Interviewer: An exposed isoleucine sits on a strand of our target, a PilZ domain-containing protein from unclassified Xanthomonadaceae.

The target sequence is: MNSEYRKAPRRRLDFRLEVIDSMTESQVGEILDISATGLKIHSNRPLGIDALFQWRFLMPDTAQPEIVECGIQVIWANPADAGHYTMGVRFIQIGQEMRERLRHWCRQIPL

The starting minibinder, 75 residues long, is: NSEDDYEWGNFSASELAKFARKFLERLRELIKEGEITEERIRRAAKFIRNFVRELGKKDEEEAEKILKELDEIEQ

Here is the predicted structure of the unmutated complex.
Amino acid sequence: MNSEYRKAPRRRLDFRLEVIDSMTESQVGEILDISATGLKIHSNRPLGIDALFQWRFLMPDTAQPEIVECGIQVIWANPADAGHYTMGVRFIQIGQEMRERLRHWCRQIPL
Amino acid sequence: NSEDDYEWGNFSASELAKFARKFLERLRELIKEGEITEERIRRAAKFIRNFVRELGKKDEEEAEKILKELDEIEQ
Repeated sequence: MNSEYRKAPRRRLDFRLEVIDSMTESQVGEILDISATGLKIHSNRPLGIDALFQWRFLMPDTAQPEIVECGIQVIWANPADAGHYTMGVRFIQIGQEMRERLRHWCRQIPL
Repeated sequence: NSEDDYEWGNFSASELAKFARKFLERLRELIKEGEITEERIRRAAKFIRNFVRELGKKDEEEAEKILKELDEIEQ
């Protein structure tokens, strides 16, 4: 194997960014942090581990306001305060350009 | 560039079929409940076709079965 593994940098958000379910048009929750490979979100919905969804959110790099449409799989979910949850999801479908823009944006503030 | 720019990783035909069928099942449930507009059905079907197109590179017969189910939904 001749490839070098590089961990996708993550970036915490200090502004509100909502995730919408594209099939139901319902607000799912807010993004807590993001990487090229997935999201951590805060939600009032108890989504099941391994469940699959089509989600969308606004590309956070603000250079060109575009919608990221993606397929996700719920990897973990933990209770938070009073009927809320934090959840980690991975992208199972995302545009190549969108993923690269996320990777670049996350690297600008690697902490 | 549109659908050809997706990164699929190393998903197997079995995994791609499972993803596509689970999304299709959810779409059918929403249609049955009357909770989804025709526009959203088309958008969801287009999304599912991305998985079916990639599946077709690995298992053409299974991809065609799922594609027929999607075509029927959009009629």

How do they meet?

Designer: That isoleucine is target I92, and binder F11, F19, F23 and F51 gather around it. The binder's first two helices also cover target M23, L52 and Q93, while its N-terminal loop runs past target Q96. All structures and binding outcomes here are computed rather than measured.

Interviewer: What comes of D5P+K22R+N50L+I73V in the binder?

Designer: This variant is predicted to boost binding and becomes the parent sequence. In helix 1, R22 keeps lysine's contact with target L52 and adds a hydrogen bond to the target's D50 backbone. Meanwhile P5 and L50 give up hydrogen bonds to target Q96 and Q93, and V73 stays off the interface. Arginine's reach may help, but the pose shifts and no mutation is isolated.

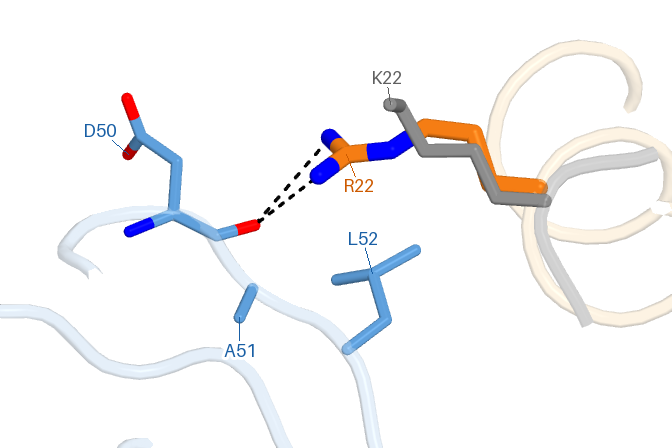
K22R beside target D50 and L52, with the old side chain gray, the new one orange and target residues blue. Throughout, dashed lines are the polar contacts of just the one model drawn; the description keeps to bonds found in a majority of the models.

Interviewer: And Y6V+W8Y+L50D+V73I?

Designer: The modelled interaction gets weaker. In the loop, V6 trades contacts with target T37 and R99 for Q93, to which Y8 now hydrogen-bonds. In helix 2, aspartate hardly reaches that glutamine, where leucine rested against it, and I73 makes no lasting contact. The lost packing may outweigh the new bond.

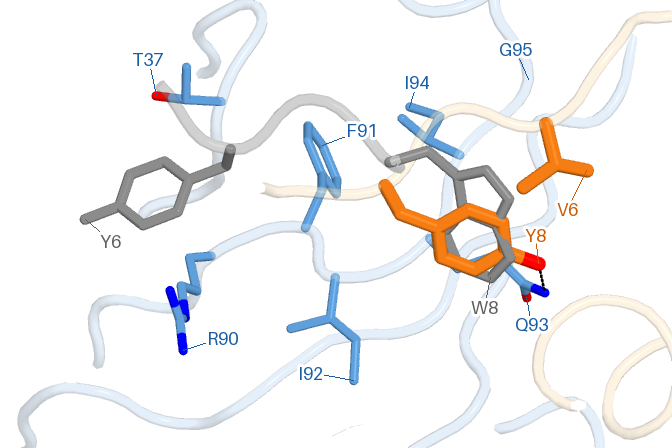
W8Y and Y6V with target T37, I92 and Q93.

Interviewer: What about F23W+R40Q?

Designer: It is predicted to diminish binding sharply. In helix 1, F23 nestles among target M23, L52, F53 and I92. Tryptophan leaves M23 and extends to Q54 and G71 as the pose shifts, suggesting that the larger ring fits poorly. Binder Q40 touches target E25 as arginine does, though without the complementary charge.

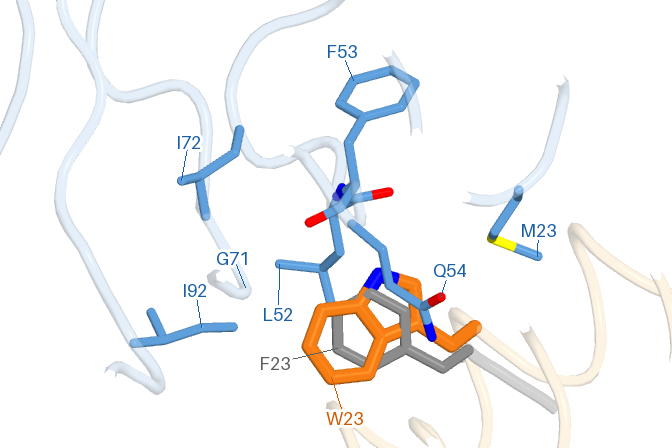
F23W among target M23, L52, F53 and I92.

Interviewer: How does E7D+F19L+R22Q+F23R fare?

Designer: The modelled interaction gets far weaker. The binder cannot be placed reliably, so there are no new contacts to interpret. In the parent sequence, F19 and F23 both cover target L52 and I92, and shrinking one while charging the other plausibly spoils that hydrophobic match.

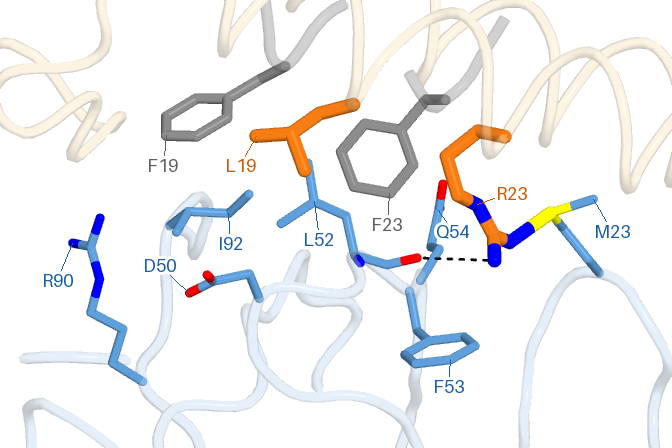
F23R and F19L with target L52, F53 and I92.

Interviewer: What does E3D+D4E do?

Designer: Predicted binding is essentially unchanged, and the parent sequence stays. Binder D3 comes near the similarly charged target E97, while position 4 goes from grazing target R103 to grazing Q96. Both loop mutations conserve charge, and there seems to be little contact to lose.

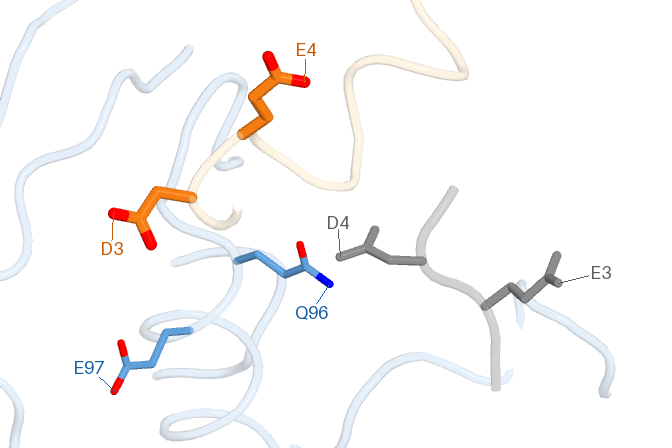
D4E and E3D near target Q96 and E97, with the old binder laid onto the new pose.

Interviewer: And Y6Q+W8F?

Designer: The modelled interaction gets stronger, so both mutations are carried forward. Position 6 leaves target T37 and R99 to hydrogen-bond with Q93 and the G95 backbone, a job suited to glutamine's amide. F8 keeps tryptophan's contact with target Q93 but not I92. In the shifted pose, binder P5 and E7 form backbone hydrogen bonds with target Q96 and I94, so the pair may seat the whole loop better.

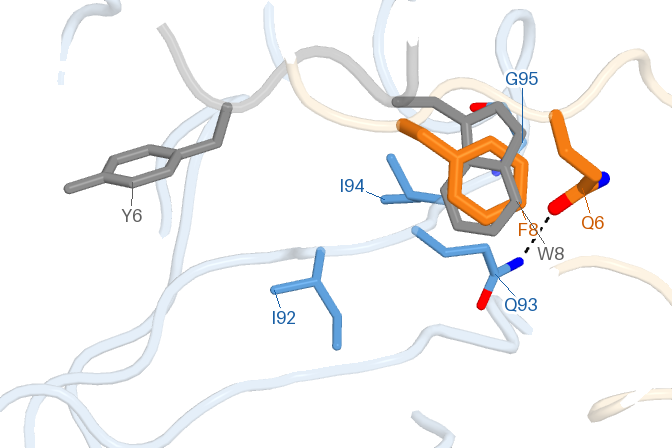
Y6Q and W8F with target Q93 and G95, the old binder overlaid on the new pose.

Interviewer: What happens with S2F+G9P+F11L+K32E?

Designer: This set is predicted to boost binding and joins the parent sequence. F2 reaches target E69, where serine had no steady partner. P9 lies against target I92 and R99, whereas glycine only brushed I92. L11 keeps target I92 but lets go of R90, and E32 is off the interface. Added packing and a stiffer loop could both contribute.

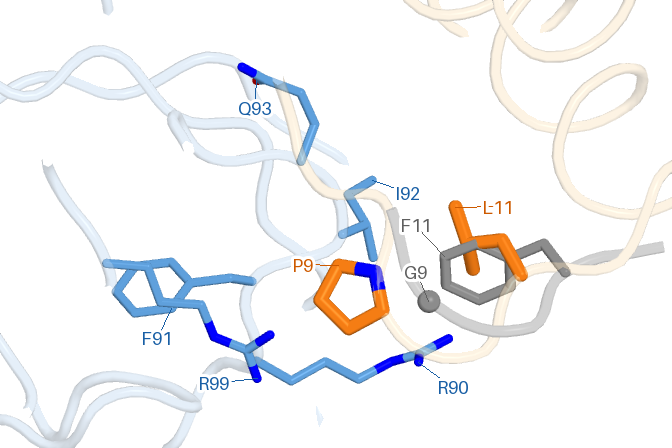
G9P and F11L beside target R90, I92 and R99.

Interviewer: How about P5E+R22I+A44M+F47H?

Designer: The modelled interaction weakens. I22 loses arginine's hydrogen bond to target D50. In helix 2, H47 hydrogen-bonds to target Q54 and Q93 but gives up phenylalanine's contacts with M23 and G71. E5 and M44 keep their predecessors' partners. The new polar bonds apparently do not repay the losses.

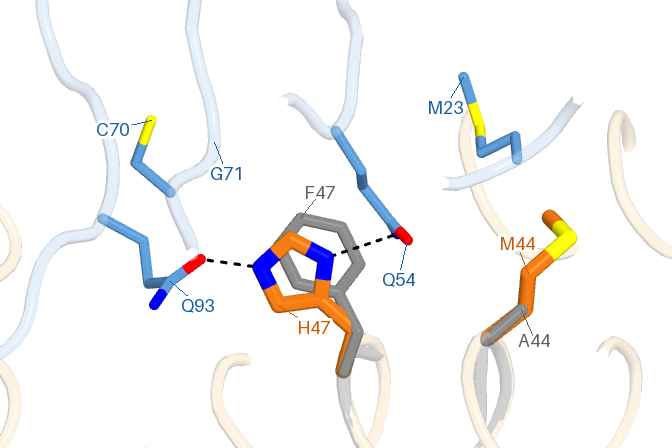
F47H and A44M with target M23, Q54 and Q93.

Interviewer: And F2A+F19M+A44L+F47H?

Designer: That variant is predicted to diminish binding greatly. A2 loses target E69, M19 loses target I92, and L44, despite its greater size, loses target M23. H47 hydrogen-bonds to target E69 but leaves M23, G71 and Q93. Packing thins across the interface, which probably explains the drop.

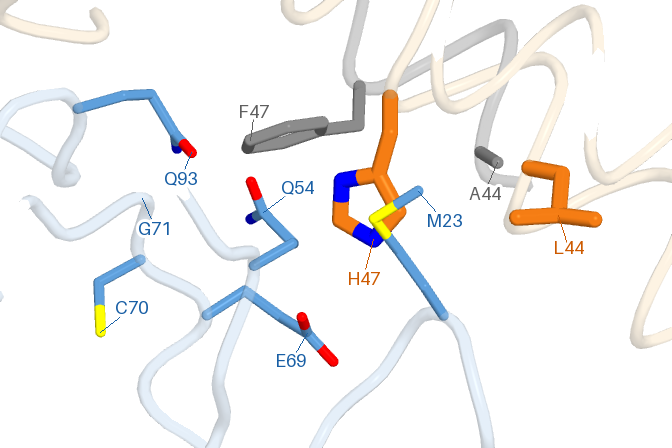
F47H and A44L with target M23, Q54 and E69.

Interviewer: Where does L11K+R22H+F23I+A44Q lead?

Designer: To a much weaker modelled interaction. K11 comes away from target I92, and I23 touches only target Q54, abandoning phenylalanine's hydrophobic patch. H22 bonds to the target backbone at L52 instead of D50, and Q44 adds hydrogen bonds to target S22 and Q54. These seem a poor exchange for nonpolar cover.

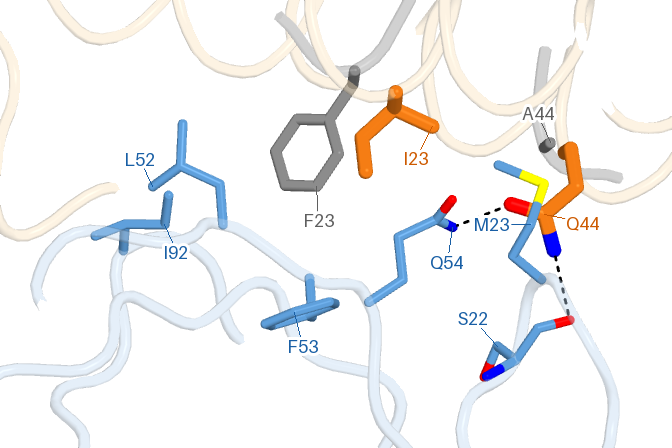
F23I and A44Q with target S22, M23, Q54 and I92.

Interviewer: What of P5L+E7S+A44K+F51Y?

Designer: It is predicted to diminish binding steeply. S7 replaces the salt bridge to target R99 with a hydrogen bond, while L5 keeps proline's contacts. K44 gains a salt bridge to target E25, and Y51 a hydrogen bond to target Q54. However, binder L30, F47 and L50 each lose some packing, hinting that the larger helix 2 side chains disturb the fit.

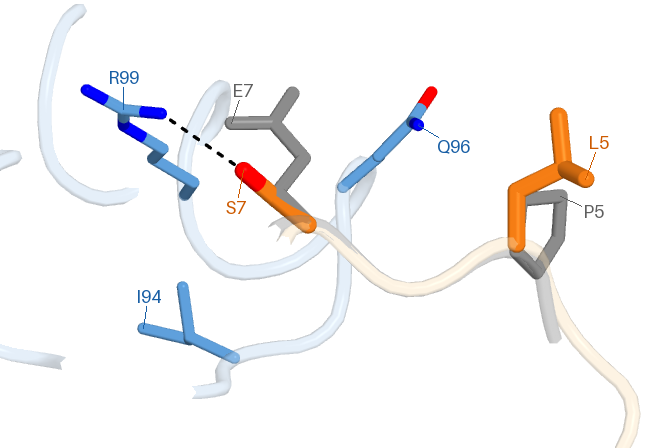
E7S and P5L beside target I94, Q96 and R99.

Interviewer: And E7N+R22Y+A44L+F47L?

Designer: Here the modelled interaction gets weaker. N7 still hydrogen-bonds to target R99 but cannot pair charges with it, and Y22 drops the bond to target D50. L44 stays on target M23, while the smaller L47 loses both M23 and G71. Any of these losses could matter.

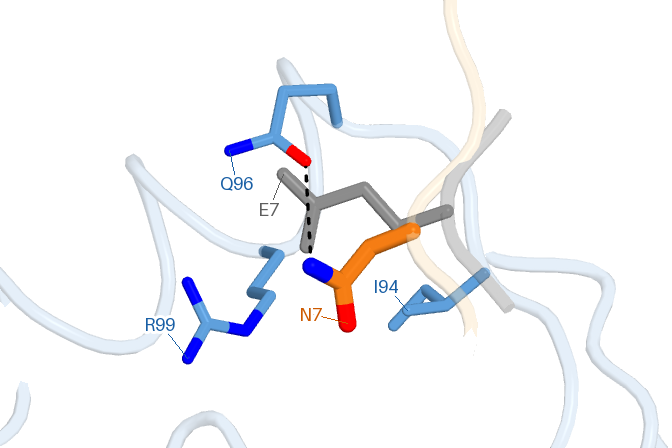
E7N with target I94, Q96 and R99.

Interviewer: How does Q6E+L11E+I36M+F47N turn out?

Designer: The modelled interaction becomes far weaker. E6 loses glutamine's hydrogen bonds to target Q93 and G95, and E11 swaps packing against target I92 for a salt bridge to R90. N47 replaces broad ring contacts with hydrogen bonds to target Q54 and E69, while M36 remains marginal. The pose shifts, perhaps because polar groups cover this surface poorly.

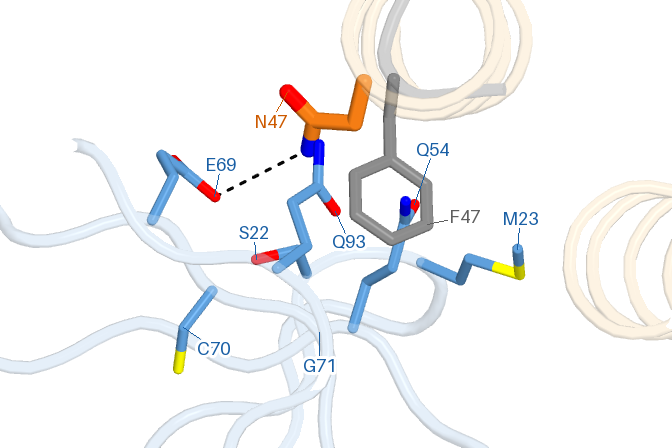
F47N among target M23, Q54, E69 and Q93.

Interviewer: What about P5Y+F23G?

Designer: The pair is predicted to diminish binding severely. Y5 preserves proline's contacts with target Q96. G23, lacking a side chain, merely skims target L52 and loses M23, F53 and I92. The emptied space is the likelier cause, although binder F2 also loses target E69.

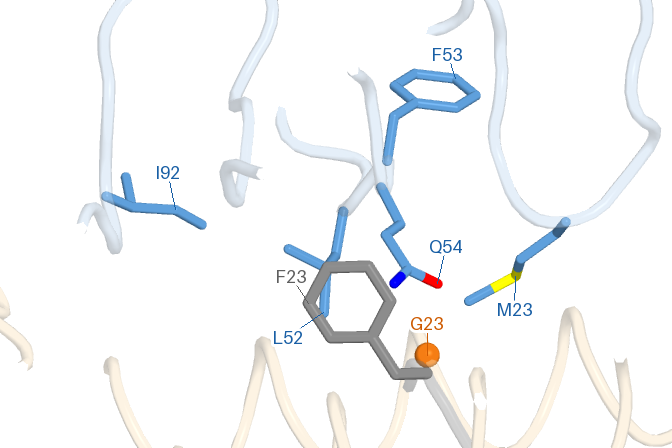
F23G with target M23, L52, F53 and I92.

Interviewer: And F2Y+E7K+L50F+F51V?

Designer: The modelled interaction gets much weaker, and the binder sits differently. Y2 leaves target E69, and K7 leaves target I94, Q96 and R99 for R90. F50 now reaches target I92, but V51 loses both I92 and Q93. Reversing the charge beside an arginine and removing the ring at 51 could each unsettle the pose.

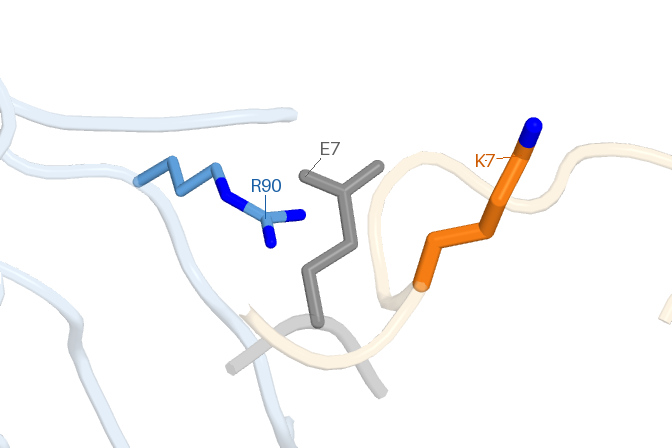
E7K with target R90, the old binder laid onto the new pose.

Interviewer: What follows from E7Q+R22H+F23W+F47S?

Designer: These mutations are predicted to diminish binding by a wide margin. Q7 loses the salt bridge to target R99, and H22 the bond to target D50. W23 again misses target M23, while S47 scarcely reaches target Q54 and Q93. With both rings gone from M23 and binder Q6's hydrogen bonds lost, the cost is probably shared.

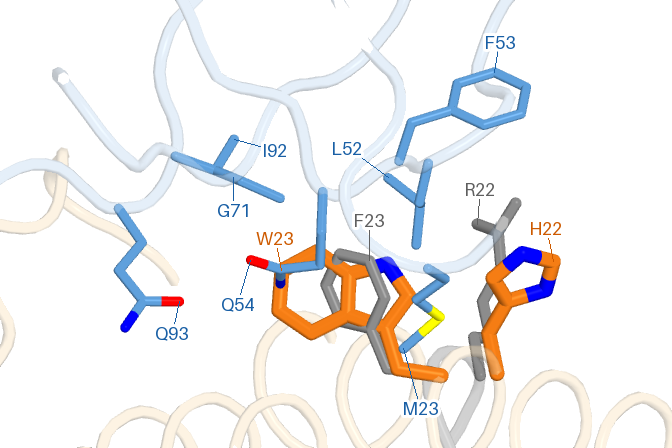
F23W and R22H with target M23, L52, F53 and I92.

Interviewer: How about E7Q+A44R?

Designer: The modelled interaction gets weaker. Q7 keeps its backbone bond to target I94, but the salt bridge to R99 becomes a hydrogen bond. R44 adds a bond to the target's S22 backbone, while binder L30, R40 and F47 lose contact with target T24, E25 and M23, respectively. Alanine may simply leave its neighbours more room.

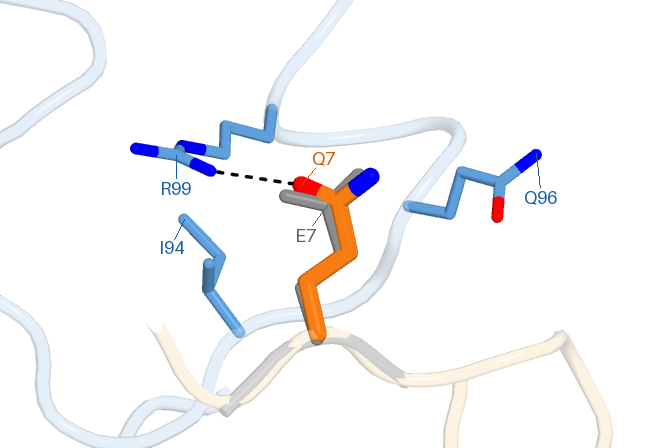
E7Q beside target I94, Q96 and R99.

Interviewer: And P5N+F19L+R22A+F23K?

Designer: It is predicted to diminish binding drastically. No dependable pose emerges, so only the old contacts offer clues. The variant removes the rings covering target L52 and I92, along with the arginine bonded to target D50, and lysine's charge is probably unwelcome in that nonpolar patch.

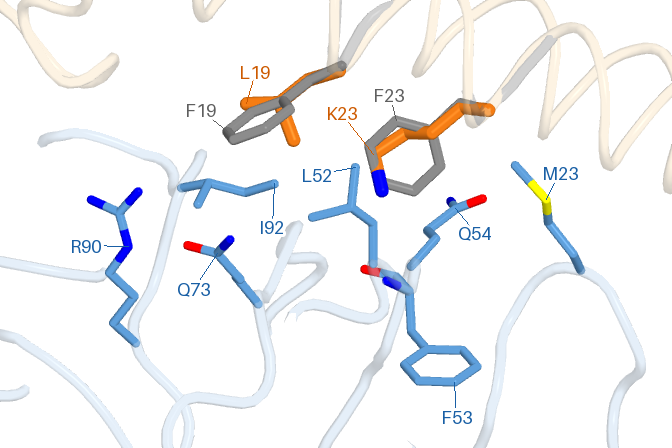
F23K and F19L with target M23, L52 and I92, the variant laid onto the earlier design's pose.

Interviewer: Which design comes out best overall?

Designer: The one carrying S2F+D5P+Y6Q+W8F+G9P+F11L+K22R+K32E+N50L+I73V. Its modelled interaction is far stronger than the starting design's, and its interface is predicted with confidence.

Its sequence is: NFEDPQEFPNLSASELAKFARRFLERLRELIEEGEITEERIRRAAKFIRLFVRELGKKDEEEAEKILKELDEVEQ

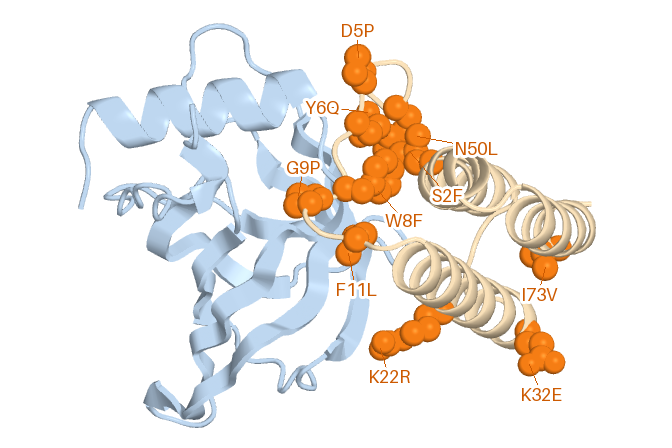
The final complex, with the target pale blue, the binder pale orange and side chains that differ from the start as orange spheres.

Interviewer: So what does this target want from a binder?

Designer: The predictions favor a core of phenylalanines at binder positions 19, 23, 47 and 51, spread over target M23, L52, F53, I92 and Q93. The case is clearest at 23, where every variant with a larger, smaller or charged replacement fares far worse. Around that core, they favor a small alanine at 44 and an arginine at 22 that reaches the target's D50 backbone.

In the binder's loop, they favor glutamine at 6 for hydrogen bonds to target Q93 and G95, glutamate at 7 opposite target R99, and nonpolar P9 and L11 against target I92. They argue against charge at 11 or 23, bulk at 44, losing the acid at 7, and trading the ring packing at 47 for hydrogen bonds. Because the mutations always come in groups, each of these preferences remains an inference.